Interviewer: The target is the thiamine biosynthesis protein ThiS from Pseudomonadota: MANVVCAQRLGDVGPLEPATYRGETVRDVLDAAAVDYPRLKNYVLDDQGRVRKHVAIFVGGSMQPRETVLDTVLGDADDLYIMQALSGG

The starting nanobody, numbered sequentially, is: EVQLVESGGGVVQPGGSLRLSCAASGSTVKGNDVAWYRQAPGKQRELVALIFSSGPIISADSVKGRFTISRVNAKDTVYLQMNSLRPEDTALYYCYMNVLRGGKAYDYWGQGTLVTVSS

Designer: All structures and binding outcomes here are computed predictions, not laboratory measurements.

Interviewer: The first trial is Gly31Ala/Ile58Gly. In CDR1, Gly31 grazes the target's Gln8; in CDR2, Ile58 rests against the target's Phe58 and Tyr81. What happens?

Designer: It ranks lower than the starting design, which remains the incumbent. Ala31 still only grazes Gln8, while Gly58 hardly reaches the target's Phe58 and Gly61. Stripping a hydrophobic side chain from that aromatic patch probably outweighs the backbone hydrogen bonds gained by neighbouring binder Ser59.

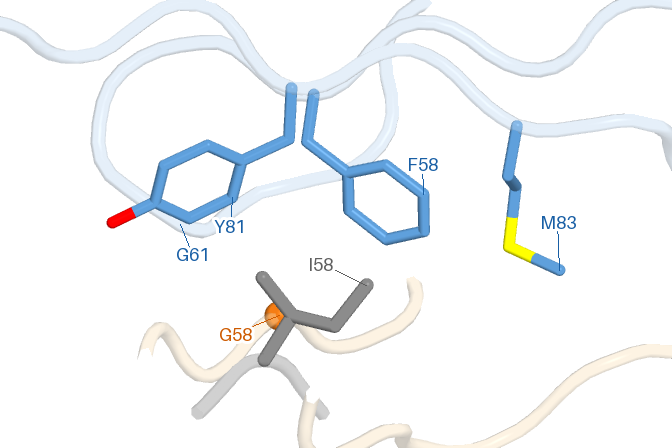
Ile58Gly beside target Phe58, Gly61, Tyr81 and Met83, with the old side chain gray, the new one orange and target residues blue. Dashes in these pictures mark polar contacts in a single prediction; the text goes by what most predictions agree on, which may be fewer bonds.

Interviewer: And Val99Thr/Asp107Leu, in CDR3? Val99 brushes target Gln8, and Asp107 forms a salt bridge with target Arg9.

Designer: That scores far below the incumbent, with no reliable binding pose. Leucine cannot pair with arginine's charge, a plausible cause, though the threonine may contribute.

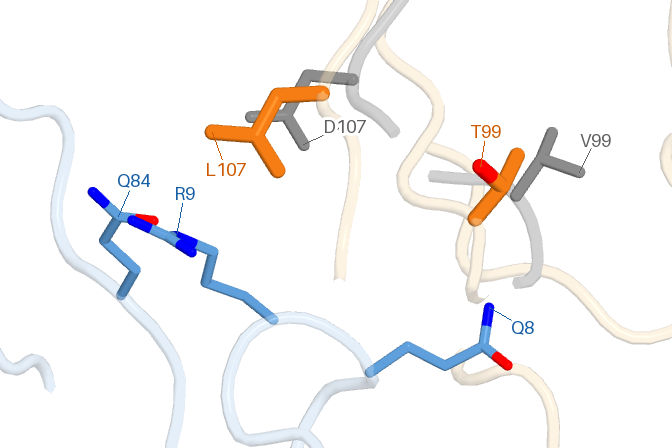
Val99Thr/Asp107Leu near target Gln8, Arg9 and Gln84.

Interviewer: Asp33Met/Ile58Leu changes the isoleucine on the aromatic patch, plus a CDR1 aspartate that lies against target Gln8 and hydrogen-bonds to its backbone.

Designer: Predicted affinity falls sharply, and the complex cannot be modelled with confidence. I suspect the methionine, a poor substitute for a hydrogen-bonding carboxylate, since leucine preserves isoleucine's hydrophobic character.

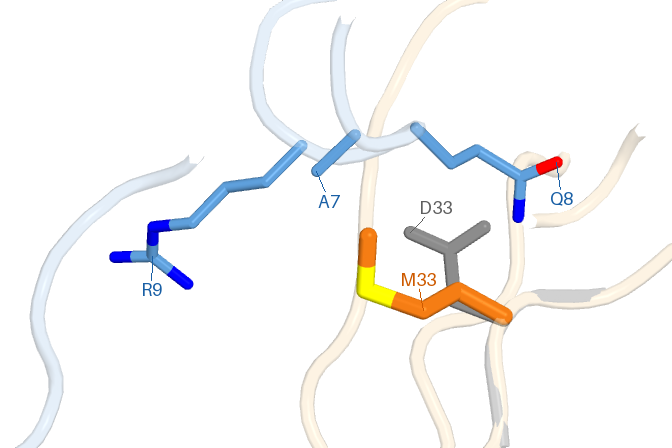
Asp33Met, overlaid on the incumbent's pose, near target Ala7, Gln8 and Arg9.

Interviewer: What about Pro56Val/Asn98Asp? CDR2's Pro56 leans on target Tyr81. CDR3's Asn98 touches target Arg9 and hydrogen-bonds to Gln8 through both backbone and side chain.

Designer: The pair comes out behind in the prediction. Val56 keeps the Tyr81 contact. Asp98 gains a salt bridge to Arg9 and a hydrogen bond to target Gln84, but loses the side-chain bond to Gln8. That bond may matter more, as aspartate lacks asparagine's amide donor.

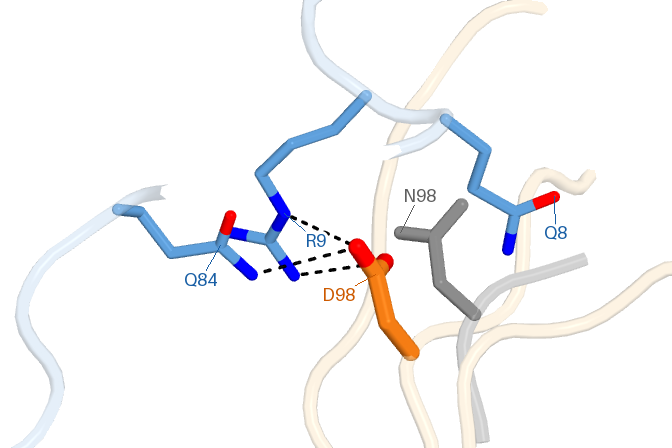
Asn98Asp with target Gln8, Arg9 and Gln84.

Interviewer: Pro56Val/Ile58Val alters both binder residues there, one on target Tyr81 and the other on Phe58 and Tyr81.

Designer: It ranks lower. Both valines keep the same partners, so the contacts offer little explanation. Losing proline's rigidity or some of isoleucine's bulk could be responsible.

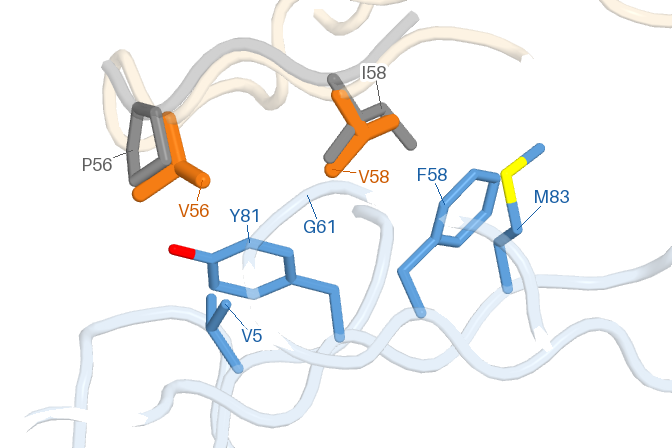
Pro56Val/Ile58Val near target Val5, Phe58, Tyr81 and Met83.

Interviewer: In Leu50Tyr/Ala105Phe, CDR2's Leu50 sits against target Met83, and CDR3's Ala105 just reaches target Arg9. How does it fare?

Designer: It ranks higher and becomes the incumbent. Tyr50 stays on Met83, while Phe105 spreads over the target's Gln8, Arg9 and Gly11. Aromatic rings sit well against both methionine and arginine, so either edit could be helping.

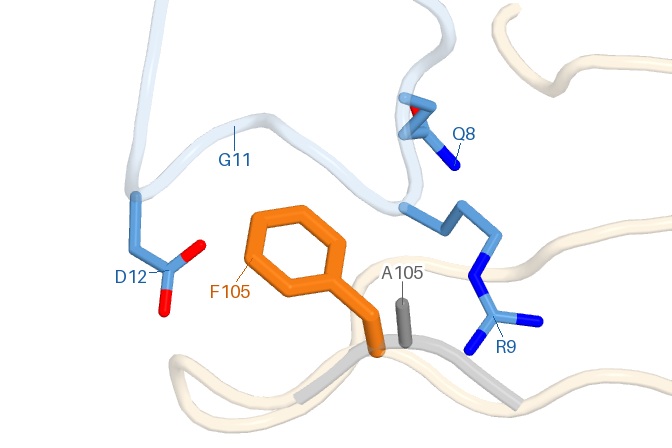
Ala105Phe with target Gln8, Arg9, Gly11 and Asp12.

Interviewer: Tyr50Leu/Ser54Ala restores the leucine at target Met83 and trims CDR2's Ser54, which touches target Glu17.

Designer: This is predicted to diminish binding greatly. Both residues keep their partners, although binder Asn98 loses some packing against target Gln8. The contacts hardly explain so large a drop; the ring or the serine hydroxyl may matter more than they suggest.

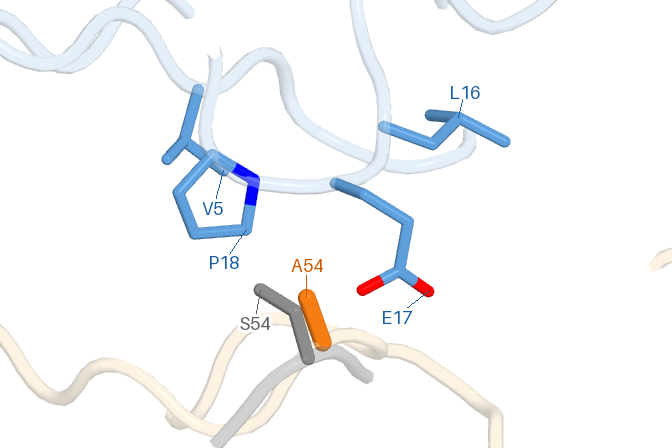
Ser54Ala near target Val5, Leu16, Glu17 and Pro18.

Interviewer: And Ser53Arg/Ser54Ala? In CDR2, Ser53 skims target Gln8, next to the serine on Glu17.

Designer: It scores about level, so the incumbent stays. Arg53 hydrogen-bonds to Gln8 and reaches target Leu16, and Ala54 still touches Glu17. Tolerance of the alanine here points to losing Tyr50 as the previous trial's problem, unless the arginine is compensating.

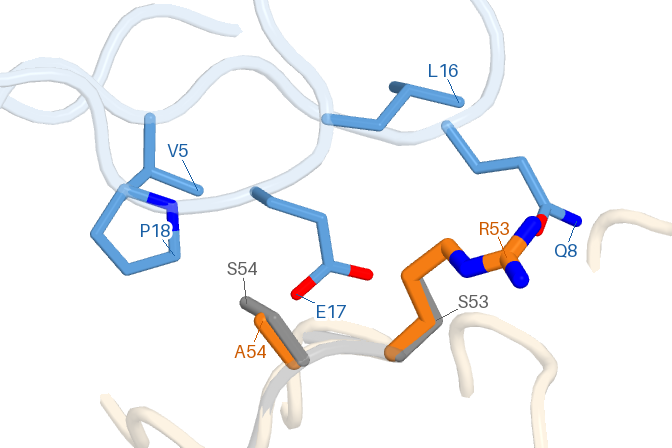
Ser53Arg/Ser54Ala with target Gln8, Leu16 and Glu17.

Interviewer: Ile58Val/Asn98Asp shortens the residue on the target's Phe58 and Tyr81, and replaces the amide bonded to target Gln8.

Designer: Predicted affinity falls. Val58 keeps its partners, while Asp98 again trades the side-chain bond to Gln8 for a salt bridge with target Arg9. Neither edit is isolated, but the extra charge pair does not appear to compensate.

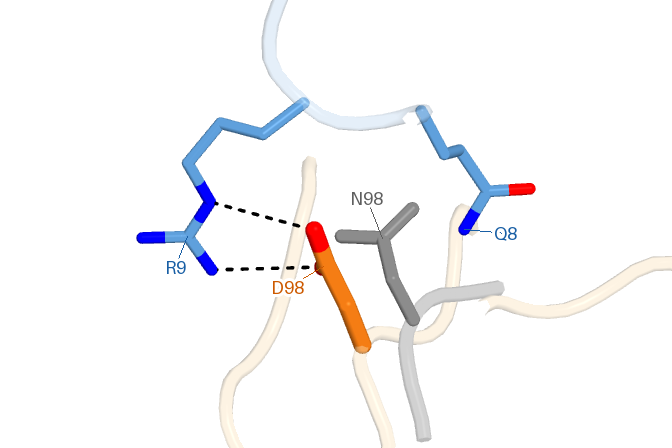
Asn98Asp beside target Gln8 and Arg9.

Interviewer: Now Phe52Glu/Phe105Tyr. CDR2's Phe52 nestles against target Val5, Cys6, Ala7 and Tyr81, and Phe105 covers Gln8, Arg9 and Gly11.

Designer: It ranks far lower, and no dependable pose emerges. Putting a charge on that largely nonpolar surface is probably more disruptive than adding a hydroxyl at 105.

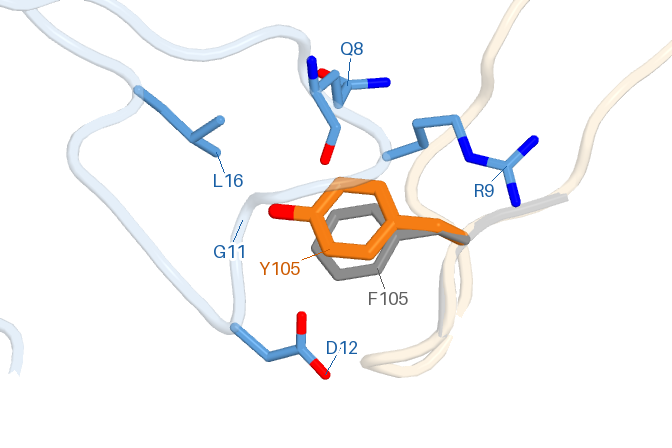
Phe105Tyr, overlaid on the incumbent's pose, near target Gln8, Arg9 and Gly11.

Interviewer: Phe52Leu/Ser53Pro puts an aliphatic side chain on that same surface and replaces the serine skimming target Gln8.

Designer: The variant comes out far behind in the prediction, again without a trustworthy pose. Leucine may not cover what the flat ring does, or proline may distort CDR2.

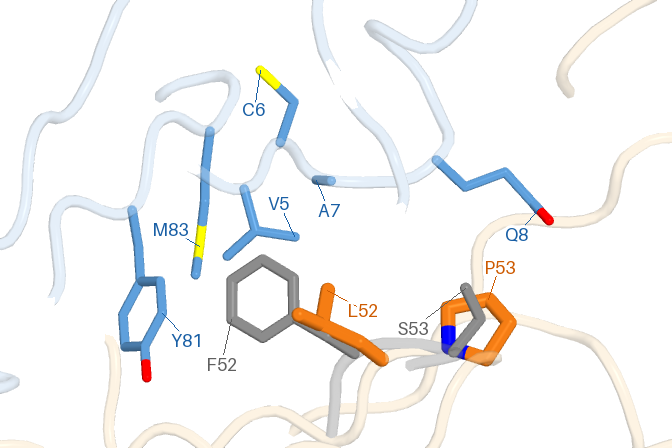
Phe52Leu/Ser53Pro near target Val5, Cys6, Ala7, Gln8 and Tyr81.

Interviewer: What does Asn32Tyr/Ser54Tyr do? CDR1's Asn32 hydrogen-bonds to target Gln8, and Ser54 touches Glu17.

Designer: It scores well below the incumbent. Tyr32 loses the bond and scarcely meets Gln8, while Tyr54 extends across target Val5, Leu16, Glu17 and Pro18. More contact need not mean a better fit: the ring may crowd that loop, and the lost bond may also count.

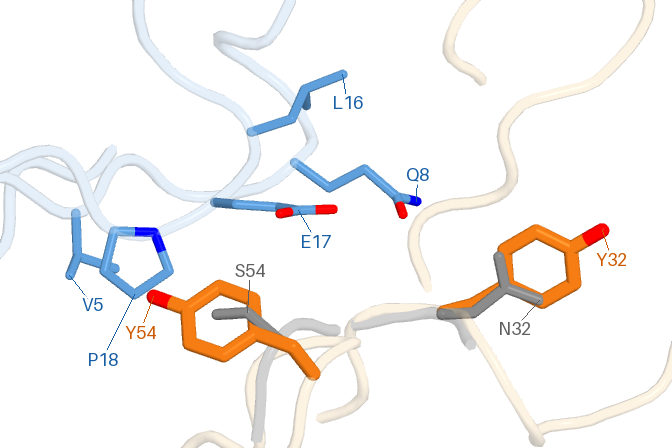
Asn32Tyr/Ser54Tyr with target Val5, Gln8, Leu16, Glu17 and Pro18.

Interviewer: Asn32His/Tyr50Trp changes the same Gln8-bonded asparagine and enlarges the ring on target Met83.

Designer: That ranks lower. His32 also loses the hydrogen bond. Trp50 adds contact with target Leu86, but binder Asn98 and Phe105 lose some packing on the loop around Gln8. Perhaps the larger ring nudges the binder out of its seat.

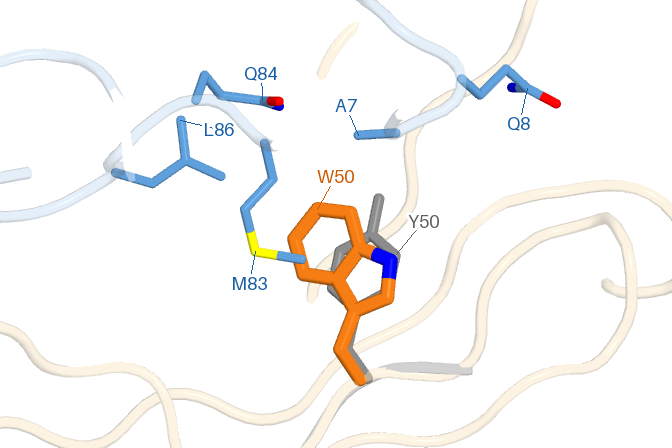
Tyr50Trp near target Met83, Gln84 and Leu86.

Interviewer: And Phe52Lys/Val99Gln, replacing the ring on target Val5, Cys6, Ala7 and Tyr81, along with the valine brushing Gln8?

Designer: Predicted affinity drops steeply, and the binder's placement becomes uncertain. Lysine likely suits that nonpolar surface no better than glutamate, though the glutamine's share is unknown.

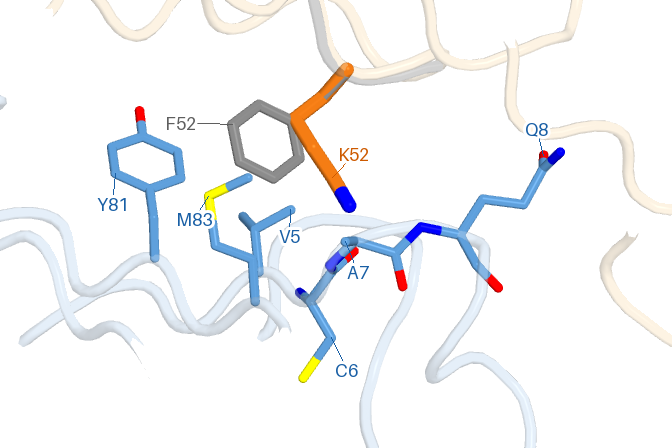
Phe52Lys, overlaid on the incumbent's pose, near target Val5, Cys6, Ala7 and Tyr81.

Interviewer: Take Ile57Arg/Ile58Leu, in CDR2. Ile57 has no consistent contact with the target, while Ile58 lies on its Phe58 and Tyr81.

Designer: This is predicted to boost binding and becomes the incumbent. Arg57 only grazes Tyr81, and Leu58 keeps both aromatic partners. Nearby, binder Tyr50 gains a hydrogen bond to target Gln84, Phe52 reaches Met83, and Pro56 moves from Tyr81 to Val5. Binder Asn32 and Asp61 lose hydrogen bonds, so the benefit may come from CDR2 settling differently. Leucine's acceptability here also strengthens the earlier suspicion of Asp33Met.

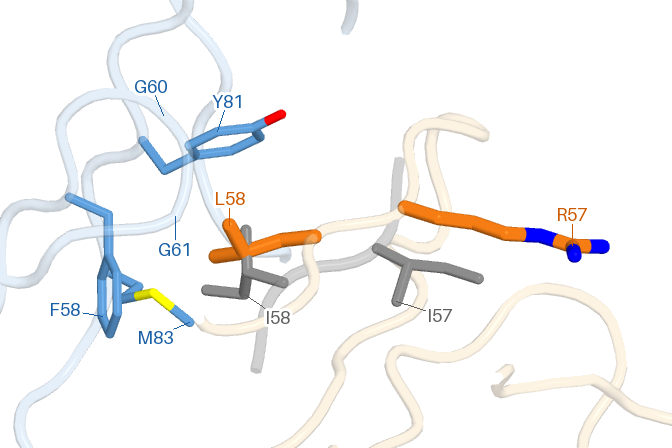
Ile57Arg/Ile58Leu with target Phe58, Gly61, Tyr81 and Met83.

Interviewer: What about Ser53Gly/Phe105His? Ser53 skims target Gln8, and Phe105 now rests on Gln8 and Arg9.

Designer: The prediction is essentially unchanged, and the incumbent stays. Gly53 makes no lasting contact, while His105 lies against Arg9 and hydrogen-bonds to its backbone. Binder Asn32 regains its bond to Gln8 as Tyr50 loses its bond to Gln84, so gains and losses may cancel.

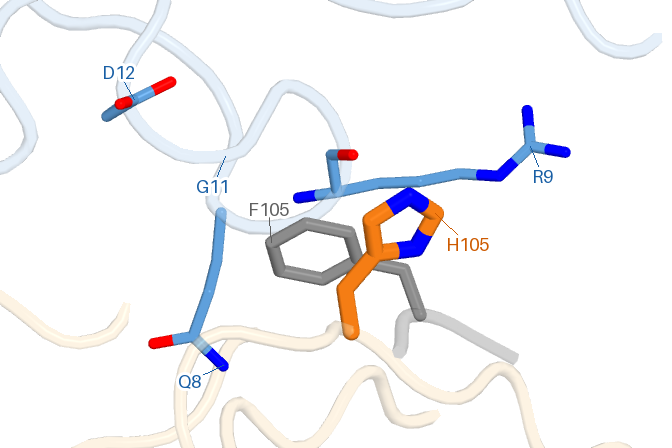
Phe105His beside target Gln8, Arg9 and Gly11.

Interviewer: Ser54Val/Arg57Lys changes the serine on target Glu17 and the arginine grazing Tyr81.

Designer: It comes out behind in the prediction. Val54 touches target Pro18 instead, and Lys57 holds no regular contact. Binder Tyr50 loses its bond to Gln84 and Pro56 leaves Val5, suggesting that the incumbent's CDR2 arrangement is disturbed.

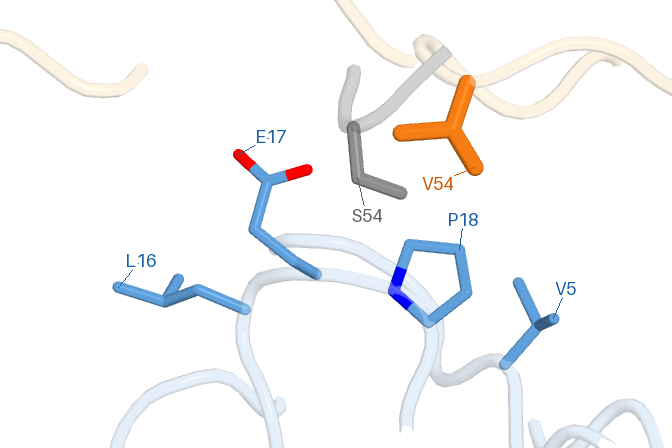
Ser54Val near target Val5, Leu16, Glu17 and Pro18.

Interviewer: In Tyr50Trp/Tyr96His, both old tyrosines hydrogen-bond to target Gln84. Tyr50 also covers Met83, and CDR3's Tyr96 presses on Leu86.

Designer: The variant scores below the incumbent. Trp50 keeps Met83, His96 hardly reaches Leu86, and neither bonds to Gln84. Binder Asn98 also loses its bonds to Gln8. The tyrosines probably offer a useful combination of reach and hydroxyl placement.

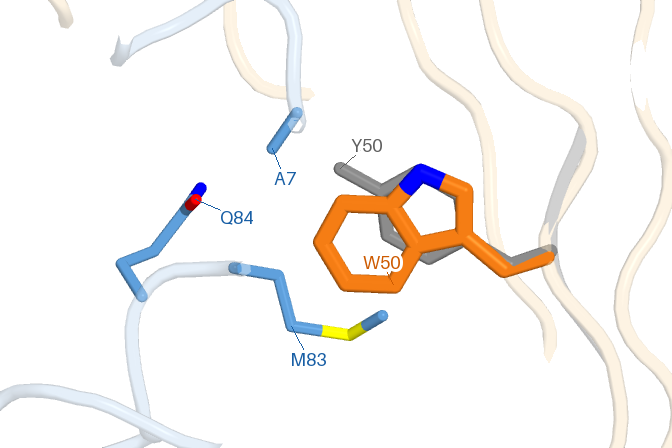
Tyr50Trp with target Ala7, Met83 and Gln84.

Interviewer: And Phe52Val/Pro56Glu? Phe52 spans target Val5, Cys6, Ala7, Tyr81 and Met83, while Pro56 touches Val5 and Pro18.

Designer: It ranks lower, and the binder shifts position. Val52 and Glu56 each touch only Tyr81. Valine seems too small to span the surface, and glutamate is an unlikely match for proline's nonpolar partners.

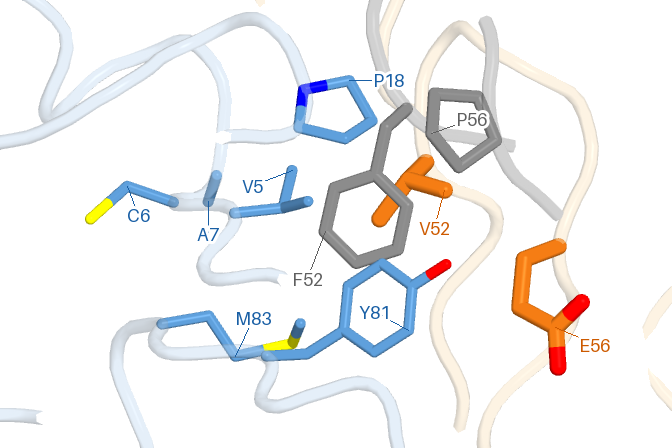
Phe52Val/Pro56Glu near target Val5, Ala7, Pro18, Tyr81 and Met83.

Interviewer: Which design is best overall?

Designer: The one carrying Leu50Tyr/Ile57Arg/Ile58Leu/Ala105Phe. It ranks far higher than the start, with a confidently predicted interface: EVQLVESGGGVVQPGGSLRLSCAASGSTVKGNDVAWYRQAPGKQRELVAYIFSSGPRLSADSVKGRFTISRVNAKDTVYLQMNSLRPEDTALYYCYMNVLRGGKFYDYWGQGTLVTVSS

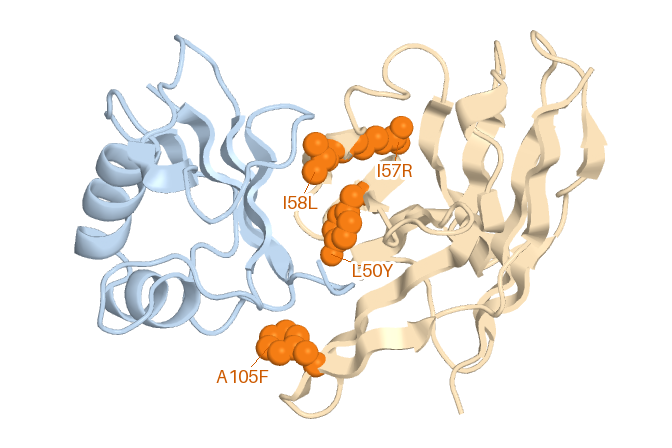
The final complex, with the target pale blue, the binder pale orange and side chains that differ from the start as orange spheres.

Interviewer: So what does this target want from a binder?

Designer: The predictions favor hydrophobic cover for its strands. Binder Phe52 spans target Val5 through Ala7, Tyr81 and Met83, and every variant replacing it ranks lower. Leucine or isoleucine at binder position 58 suits the target's Phe58 and Tyr81, with Pro56 and Arg57 alongside. Binder Tyr50 and Tyr96 combine packing on target Met83 and Leu86 with hydrogen bonds to Gln84, while framework Tyr37 and Trp109 also rest on Leu86.

At the target's Gln8 and Arg9, they favor hydrogen bonds from binder Asp33 and Asn98, plus a ring at 105, either phenylalanine or histidine. Asp107 looks worth keeping, whereas position 53 accepts arginine or glycine.

They argue against charged or smaller residues at 52, shrinking 58, tryptophan at 50, aspartate at 98, rings at 32, and anything much bulkier than serine at 54. Because every trial pairs edits, these single-position preferences remain inferences.